Designing a nanobody against bacterial tRNA-specific adenosine deaminase

The target is a bacterial tRNA-specific adenosine deaminase, with this sequence: MKREGYINWDQYFMGVAILSAMRSKDPVTQVGACIVNKRNRIVGIGYNGFPYGVEDDNYNWGKNDQWLDSKYPYVVHAEPNAILNATVPLDDSTLYVTLFPCNECAKLIIQSGIKEVVFMEDKYHERDSFVASRRMFDSSGVTYRQLDKVEVTLT

The starting nanobody, numbered sequentially along its chain, is: QVQLQESGGGLVQAGGSLRLSCAASRSGFDFDTVNWYRQPPGMQRELVATIMGGYIIFYADSVKGRFTISRDRARNTVYLQMNSLKPEDTGVYYCNALTEDEEGGEILEYWGQGTQVTVSS

The predicted pose of the binder on its target:
Amino acid sequence: MKREGYINWDQYFMGVAILSAMRSKDPVTQVGACIVNKRNRIVGIGYNGFPYGVEDDNYNWGKNDQWLDSKYPYVVHAEPNAILNATVPLDDSTLYVTLFPCNECAKLIIQSGIKEVVFMEDKYHERDSFVASRRMFDSSGVTYRQLDKVEVTLT
Amino acid sequence: QVQLQESGGGLVQAGGSLRLSCAASRSGFDFDTVNWYRQPPGMQRELVATIMGGYIIFYADSVKGRFTISRDRARNTVYLQMNSLKPEDTGVYYCNALTEDEEGGEILEYWGQGTQVTVSS
């Protein structure tokens, strides 16, 4: 008799995305992403952070009046990082992401060949950039679905 | 203007429990990160617990296993359940919430007025 109570694939992959988000140094918004192929193998992982070789100690993660001194022009979102960290083609893959993608990330998701987005939070549902994401997904045939809350605790 | 209001502080004997609440003054608030800080008498304010996005939780080492942070989305309220309280937990507890505006480049930060917690020996 196999063990009952093991987590399902959605819980597992969203859990990996959450664990990835825990690496983010952003004090306000931490996002994690996990890309999975049709054989349930993780092929890319990312979280929001500065590009490799751009030292985040030189910039302000927090509140700042000067755009060039802030995180905003430099930070890479979790989805682009996960896509670029993949060493294999992403055609027909599934993206698990902790927060619904903005329009800029949606463009990259579509162009990478990802066909399904599973997200947990949809905090900005009504904002125009996120409406644009849904319009692009709908037109391109990328499906998206919200997953019930998953929690991961490290003690 | 959004304001945070803490409640649930008070006087309690060591080993006791308190539950702090943090609520926004306006309905429909949606913060990215909510922190609980405390300021012990004559000391600097220190981070106690954080809940981010409702699913990433961190605790200071001094409170791990005794304190639990949680969020009730239906009530737009964040709680800090404090068990097995010690005299060193005495201080003013502050709720802090962070969000970003959509236009980019601005972090919005909100603080409550604080609630006193006193743990007697």

All structures and effects described here come from computation, and none has been measured by experiment.

1. In the binder's CDR3, Glu102 rests against target Arg127. Does Glu102→Tyr make a worse binder? Prediction: No, it binds about the same. The ring lies against target Tyr124 and Phe130 instead, apparently trading one contact for others of similar worth. The starting sequence remains the parent.

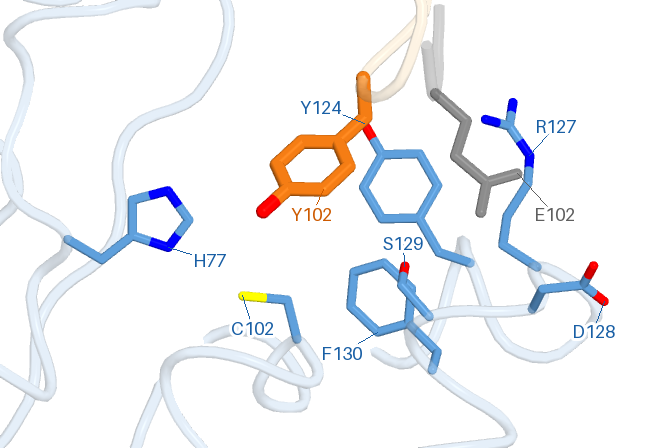
Glu102→Tyr near target Tyr124, Arg127 and Phe130, with the old side chain in gray, the new one in orange and target residues in blue. The close-ups each come from a single predicted structure, whose polar contacts are dashed; the text goes by what most predictions agree on, which may be fewer bonds.

2. Gly53 in CDR2 only grazes target Glu121. Is Gly53→Arg an improvement on the parent sequence? Prediction: Yes, a large one. Arginine packs against target Glu121 and Lys123 and forms a salt bridge with the glutamate, which probably outweighs having the positive lysine nearby. This design becomes the parent.

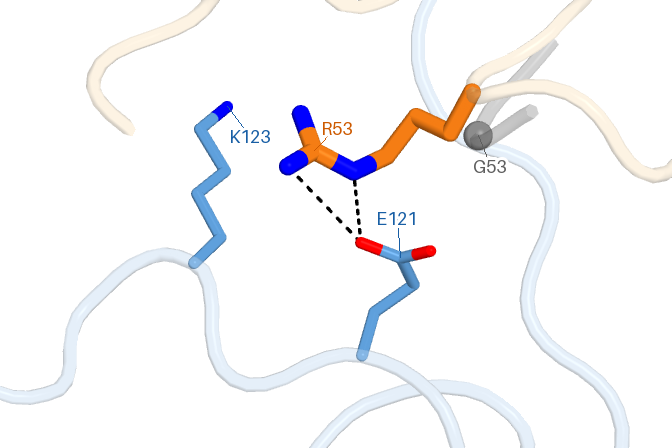
Gly53→Arg with target Glu121 and Lys123.

3. In CDR3, Leu98 packs against target Val28, Thr99 brushes it, Asp101 forms a salt bridge with target Arg127, and Leu108 has no lasting contact. True or false: would Leu98→Ile, Thr99→Gln, Asp101→Glu and Leu108→Met together favor binding? Prediction: False; they strongly disfavor it. Glu101 holds Arg127 only by a backbone hydrogen bond, and binder Glu100 loses its salt bridge to target Lys71. The lost charge pairs may explain the drop, though no single mutation can be blamed.

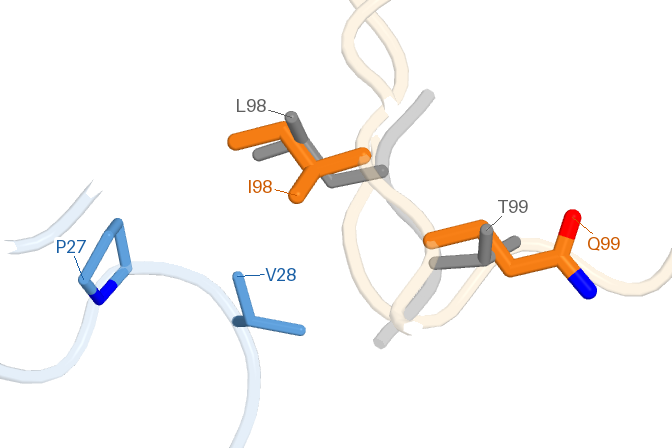
Leu98→Ile and Thr99→Gln with target Pro27 and Val28.

4. In CDR1, Asp32 packs against target Val28 and pairs with target Lys123, while Thr33 hydrogen-bonds to the Val28 backbone. In CDR3, Gly105 skims target Tyr72 and Leu108 makes no steady contact. How do Asp32→Gly, Thr33→Phe, Gly105→Arg and Leu108→Arg affect binding strength? Prediction: It falls sharply. The binder cannot be placed reliably on the target, so the new contacts are unknown. Removing two polar CDR1 anchors is one plausible cause.

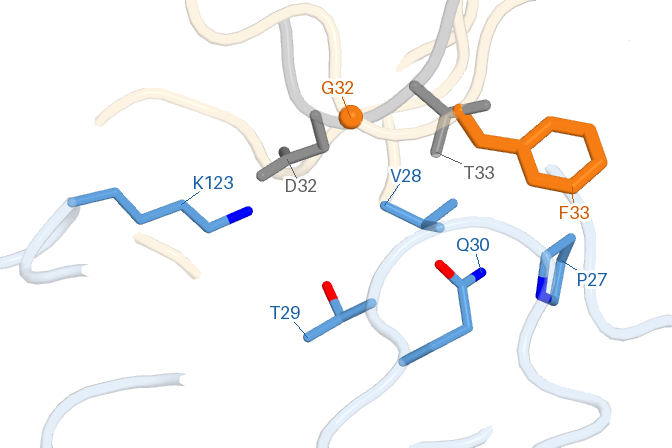
Asp32→Gly and Thr33→Phe with target Val28, Gln30 and Lys123.

5. Tyr55 in CDR2 lies against target Ile18, Thr98, Met120 and Glu121. Binder Asp101 pairs with target Arg127, and Gly105 and Glu106 lightly touch target Tyr72. Does a design with Tyr55→Phe, Asp101→Gly, Gly105→Ser and Glu106→Gln outperform the parent? Prediction: No, it underperforms. Phe55 keeps only Ile18 and Met120, and the Arg127 salt bridge disappears. A new backbone hydrogen bond between Gln106 and Tyr72 seems too little to compensate.

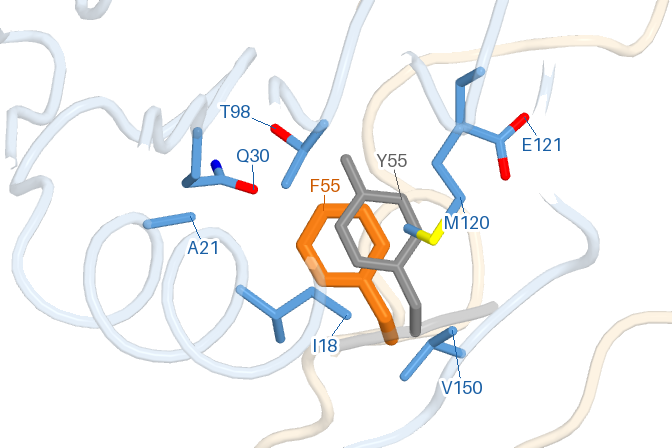
Tyr55→Phe with target Ile18, Thr98, Met120 and Glu121.

6. Binder Asp32, Arg53 and Asp101 form salt bridges with target Lys123, Glu121 and Arg127, respectively, and Gly54 in CDR2 grazes target Lys149 and Glu151. Is the binder worse after Asp32→Asn, Arg53→Ser, Gly54→Arg and Asp101→Ile? Prediction: Yes, it binds worse. Asn32 hydrogen-bonds to target Thr29, Lys123 and Tyr124, but the other three new residues hardly reach the target. Giving up three salt bridges is the likely cost.

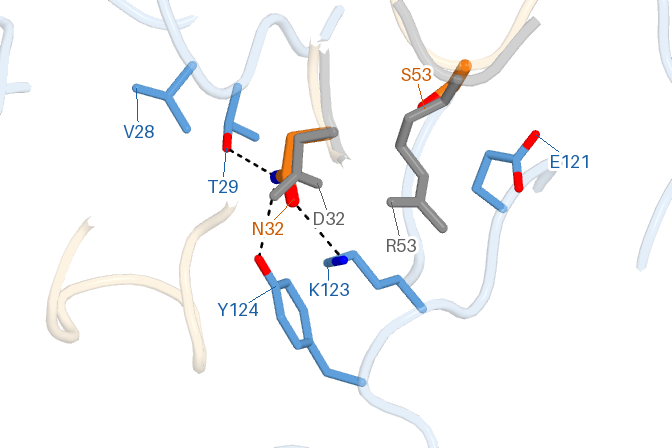
Asp32→Asn and Arg53→Ser with target Thr29, Glu121, Lys123 and Tyr124.

7. Along CDR2, Met52 packs against target Thr29 and Gln30, Arg53 pairs with target Glu121, Ile56 contacts target Ala21 and Gln30, and Ile57 brushes target Glu151. Do Met52→Val, Arg53→Ile, Ile56→Thr and Ile57→Ser improve on the parent? Prediction: No, they are a large step backward. Val52 retains Gln30 and Thr56 meets target Met22, but Ile53 scarcely touches Glu121 and Ser57 loses contact. The missing salt bridge and thinner packing may both matter.

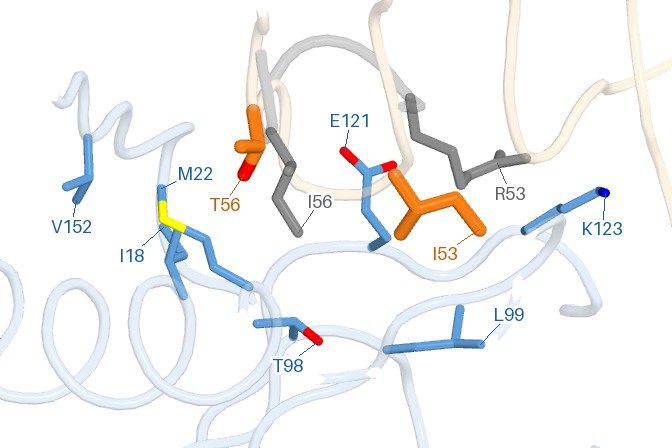
Arg53→Ile and Ile56→Thr with target Met22, Glu121 and Lys123.

8. Glu100 in CDR3 sits near target Asp26, a like charge. It also pairs with target Lys71 and hydrogen-bonds to target Thr29 and Tyr72, with backbone hydrogen bonds to Lys123 and Tyr124. True or false: would Glu100→Phe favor binding? Prediction: False; it strongly disfavors it. No dependable binding arrangement emerges. A nonpolar ring cannot replace the carboxylate's bonds, which suggests that this network anchors the loop.

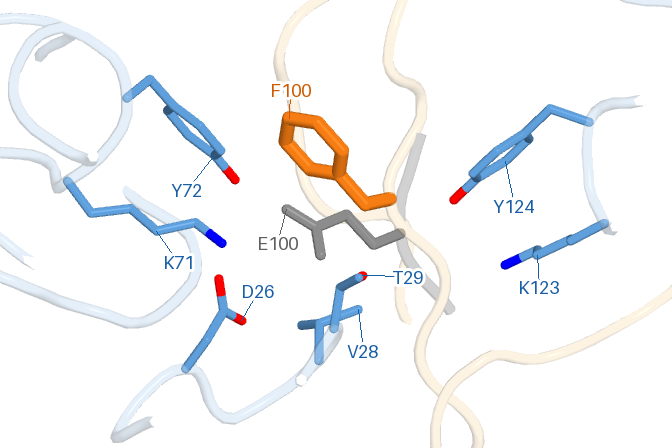
Glu100→Phe with target Asp26, Thr29, Lys71 and Tyr72.

9. Binder Thr33 hydrogen-bonds to the backbone of target Val28. What does Thr33→Asp do to binding strength? Prediction: It decreases greatly. The model finds no convincing placement for the binder. Threonine's hydroxyl can donate a hydrogen bond to a backbone carbonyl and a charged aspartate cannot, which may be the reason.

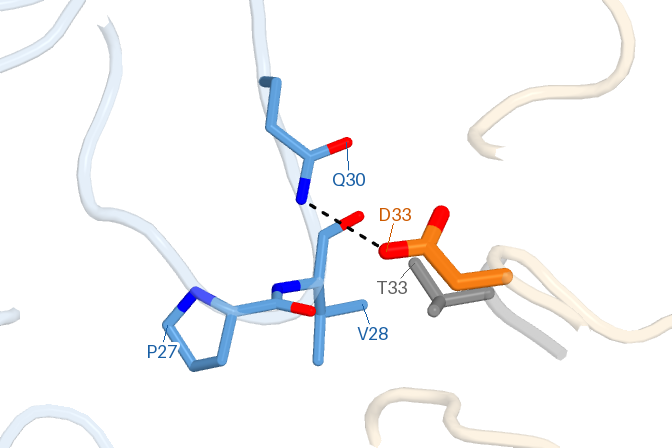
Thr33→Asp with target Pro27, Val28 and Gln30.

10. Binder Met52 packs against Thr29 and Gln30 in a target loop. Is it correct that Met52→Asn outperforms the parent? Prediction: Correct, it binds better. Asn52 hydrogen-bonds to Gln30, and binder Tyr55 gains a hydrogen bond to that residue's backbone. A short amide seems to suit this polar spot better than a long hydrophobic chain. This design is the new parent.

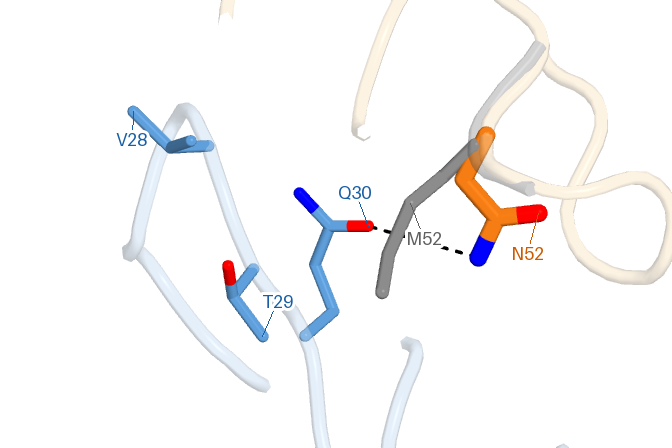
Met52→Asn with target Val28, Thr29 and Gln30.

11. Binder Gly105 makes only glancing contact with target Tyr72. Does Gly105→Glu weaken the binder? Prediction: Yes, it binds worse. The glutamate finds no firm partner, while binder Glu100 loses its packing against target Val28 and its hydrogen bond to target Thr29. The side chain may shift CDR3 without adding an anchor of its own.

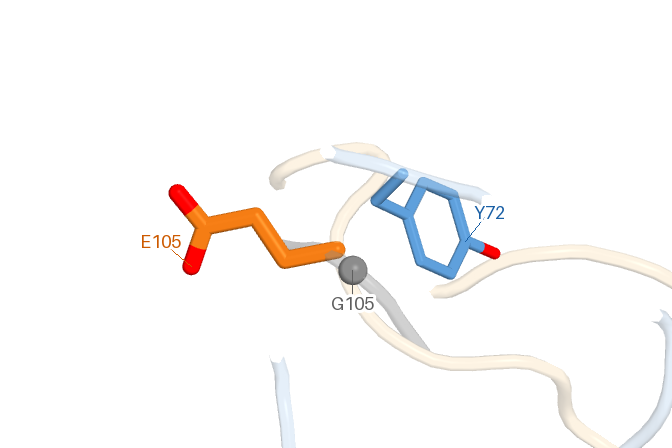
Gly105→Glu beside target Tyr72.

12. Ile107 in CDR3 packs against target Val28, Gly62, Lys63 and Tyr72. Is Ile107→Val an improvement? Prediction: No, the two are roughly equal. Valine reaches the same four residues, so isoleucine's extra carbon appears dispensable. The parent keeps Ile107.

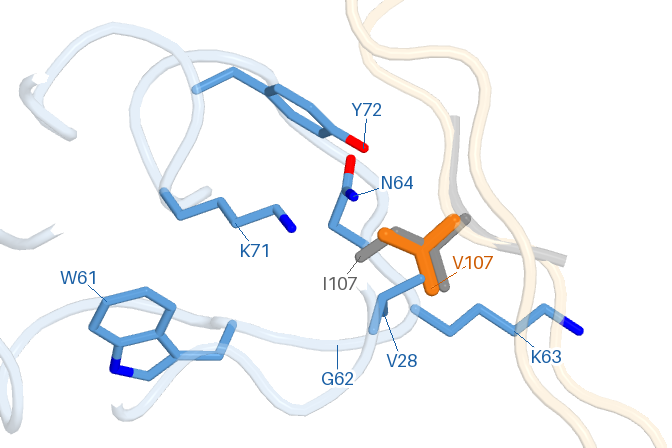
Ile107→Val with target Val28, Gly62, Lys63 and Tyr72.

13. Binder Tyr55 covers target Ile18, Thr98 and Met120 and hydrogen-bonds to the backbone of target Gln30. True or false: would Tyr55→Arg favor binding? Prediction: False; it disfavors binding by a wide margin. Arginine keeps Met120, reaches target Lys149 and Glu151, and forms a salt bridge with target Glu121, but it leaves Ile18, Thr98 and Gln30. The added charge pair probably cannot repay uncovering this largely nonpolar patch.

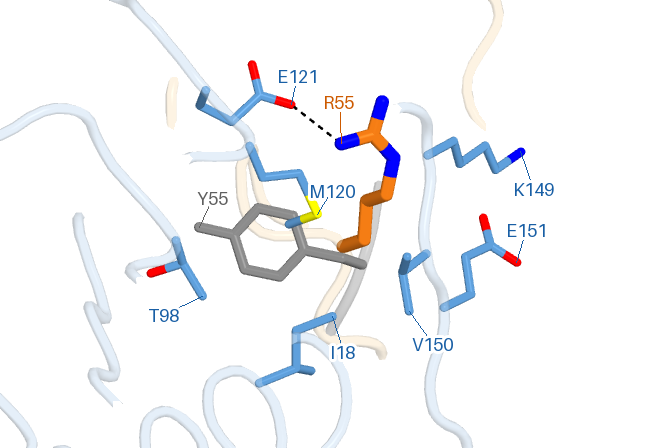
Tyr55→Arg with target Ile18, Thr98, Met120 and Glu121.

14. Binder Thr33 hydrogen-bonds to target Val28 and Gln30, and Ile56 packs against target Ala21 and Met22 in a helix. Glu102 contacts target Tyr72, His77 and Tyr124, and Gly105 skims Tyr72. How do Thr33→Tyr, Ile56→Ala, Glu102→Trp and Gly105→Asp change binding strength? Prediction: It drops steeply. Tyr33 packs against target Pro27 and Val28, Trp102 reaches target Phe130, and Asp105 hydrogen-bonds to target Trp67. However, the binder shifts, Ala56 loses the helix, and Arg53 stops packing against target Glu121. The new contacts seem to come at the expense of established ones.

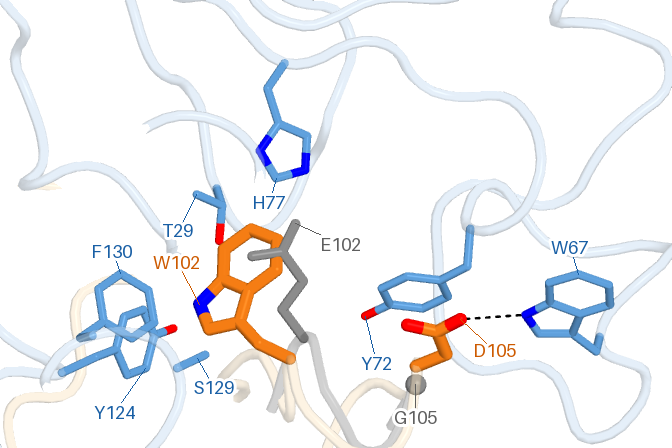
Glu102→Trp and Gly105→Asp with target Trp67, Tyr72, His77, Tyr124 and Phe130.

15. The parent's Gly105 lies just within reach of target Tyr72. Does Gly105→Leu outperform it? Prediction: No, it underperforms. Leucine gains no real packing, and both the Arg53 salt bridge to target Glu121 and the Glu100 hydrogen bond to target Thr29 disappear. As in design 11, a side chain with no partner may disturb contacts elsewhere.

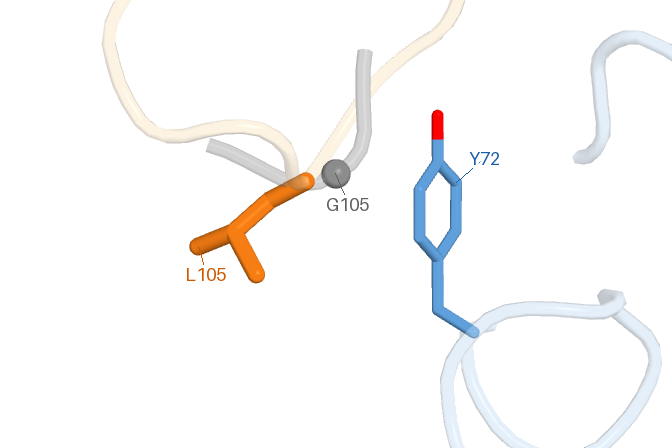
Gly105→Leu beside target Tyr72.

16. Binder Gly54 grazes target Lys149 and Glu151, Thr99 brushes target Val28 and Lys123, and Gly105 skims target Tyr72. Ile107 packs against target Val28, Gly62, Lys63 and Tyr72. Is the binder worse after Gly54→Ile, Thr99→Leu, Gly105→Glu and Ile107→Val? Prediction: No, it binds better. Ile54 takes over target Thr98 and Met120 as Tyr55 moves toward Lys149. Glu105 now hydrogen-bonds to target Trp67 and packs against Tyr72, which Val107 releases, while Leu99 stays peripheral. Alone, Glu105 is unfavorable and Val107 neutral, so the gain presumably involves Ile54, Leu99 or the combination. All four mutations enter the parent.

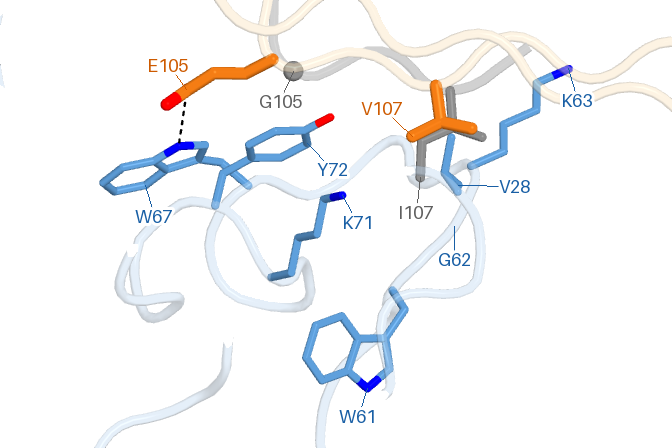
Ile107→Val and Gly105→Glu with target Val28, Lys63, Trp67 and Tyr72.

17. Binder Tyr55 now rests against target Lys149 and Glu151. Does Tyr55→Phe improve on the parent? Prediction: No, it is about equal. Phenylalanine keeps both contacts, suggesting that the hydroxyl adds little in this arrangement. Tyr55 stays.

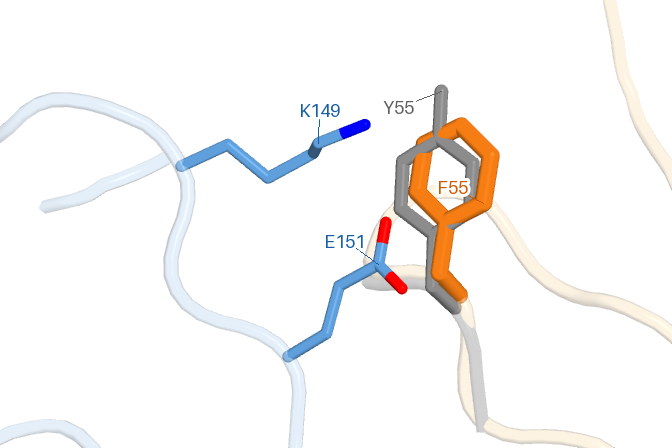
Tyr55→Phe with target Lys149 and Glu151.

18. Binder Leu99 only lightly touches target Val28 and Lys123. True or false: would Leu99→Ser favor binding? Prediction: False; it disfavors it. Serine still brushes Val28, but neighboring Glu100 loses its backbone hydrogen bonds to target Lys123 and Tyr124. Leucine may help by shaping CDR3 more than by touching the target. The parent keeps it.

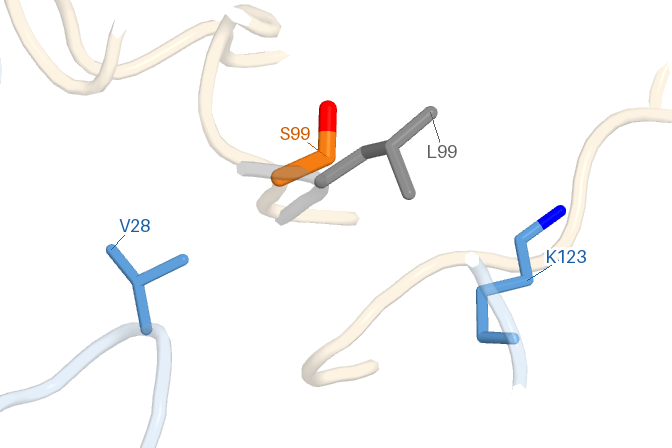
Leu99→Ser with target Val28 and Lys123.

Design 16 is the best overall and is predicted to bind far better than the start. It carries Met52→Asn, Gly53→Arg, Gly54→Ile, Thr99→Leu, Gly105→Glu and Ile107→Val, giving this sequence: QVQLQESGGGLVQAGGSLRLSCAASRSGFDFDTVNWYRQPPGMQRELVATINRIYIIFYADSVKGRFTISRDRARNTVYLQMNSLKPEDTGVYYCNALLEDEEGEEVLEYWGQGTQVTVSS

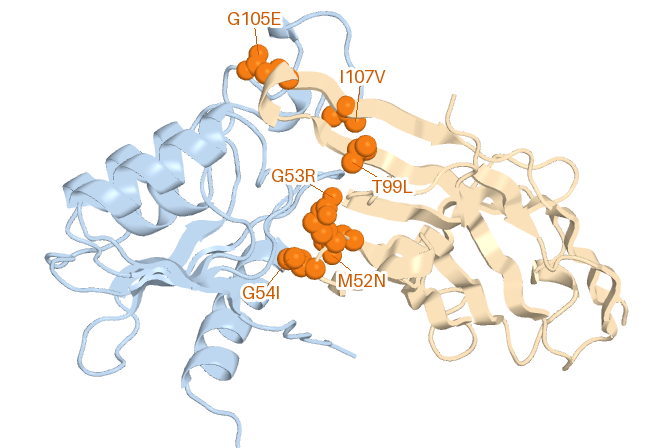
The whole final complex, with the target in pale blue, the binder in pale orange and the side chains that differ from the start as orange spheres.

The predictions favor a binder with well-matched polar anchors: Arg53 against target Glu121, Asn52 against target Gln30, Thr33 against the backbone of target Val28, and Glu100 among target Thr29, Lys71 and Tyr72. Binder Asp32 and Asp101 add salt bridges to target Lys123 and Arg127, although neither is tested alone.

They also favor nonpolar cover for target Ile18, Ala21, Met22, Thr98 and Met120, supplied in the end by binder Ile54 and Ile56. Binder position 55 then accepts tyrosine or phenylalanine, 107 accepts isoleucine or valine, and 99 prefers leucine to serine. Position 102 tolerates tyrosine in the starting design.

The changes to avoid, according to the predictions, are aspartate at 33, phenylalanine at 100, and arginine at 55 when that position covers the nonpolar patch. Designs with a bulky ring at 33 or without Arg53 also fare poorly, though always alongside other mutations. Replacing Gly105 alone with glutamate or leucine is unfavorable, and glutamate succeeds there only in the combination where it reaches target Trp67.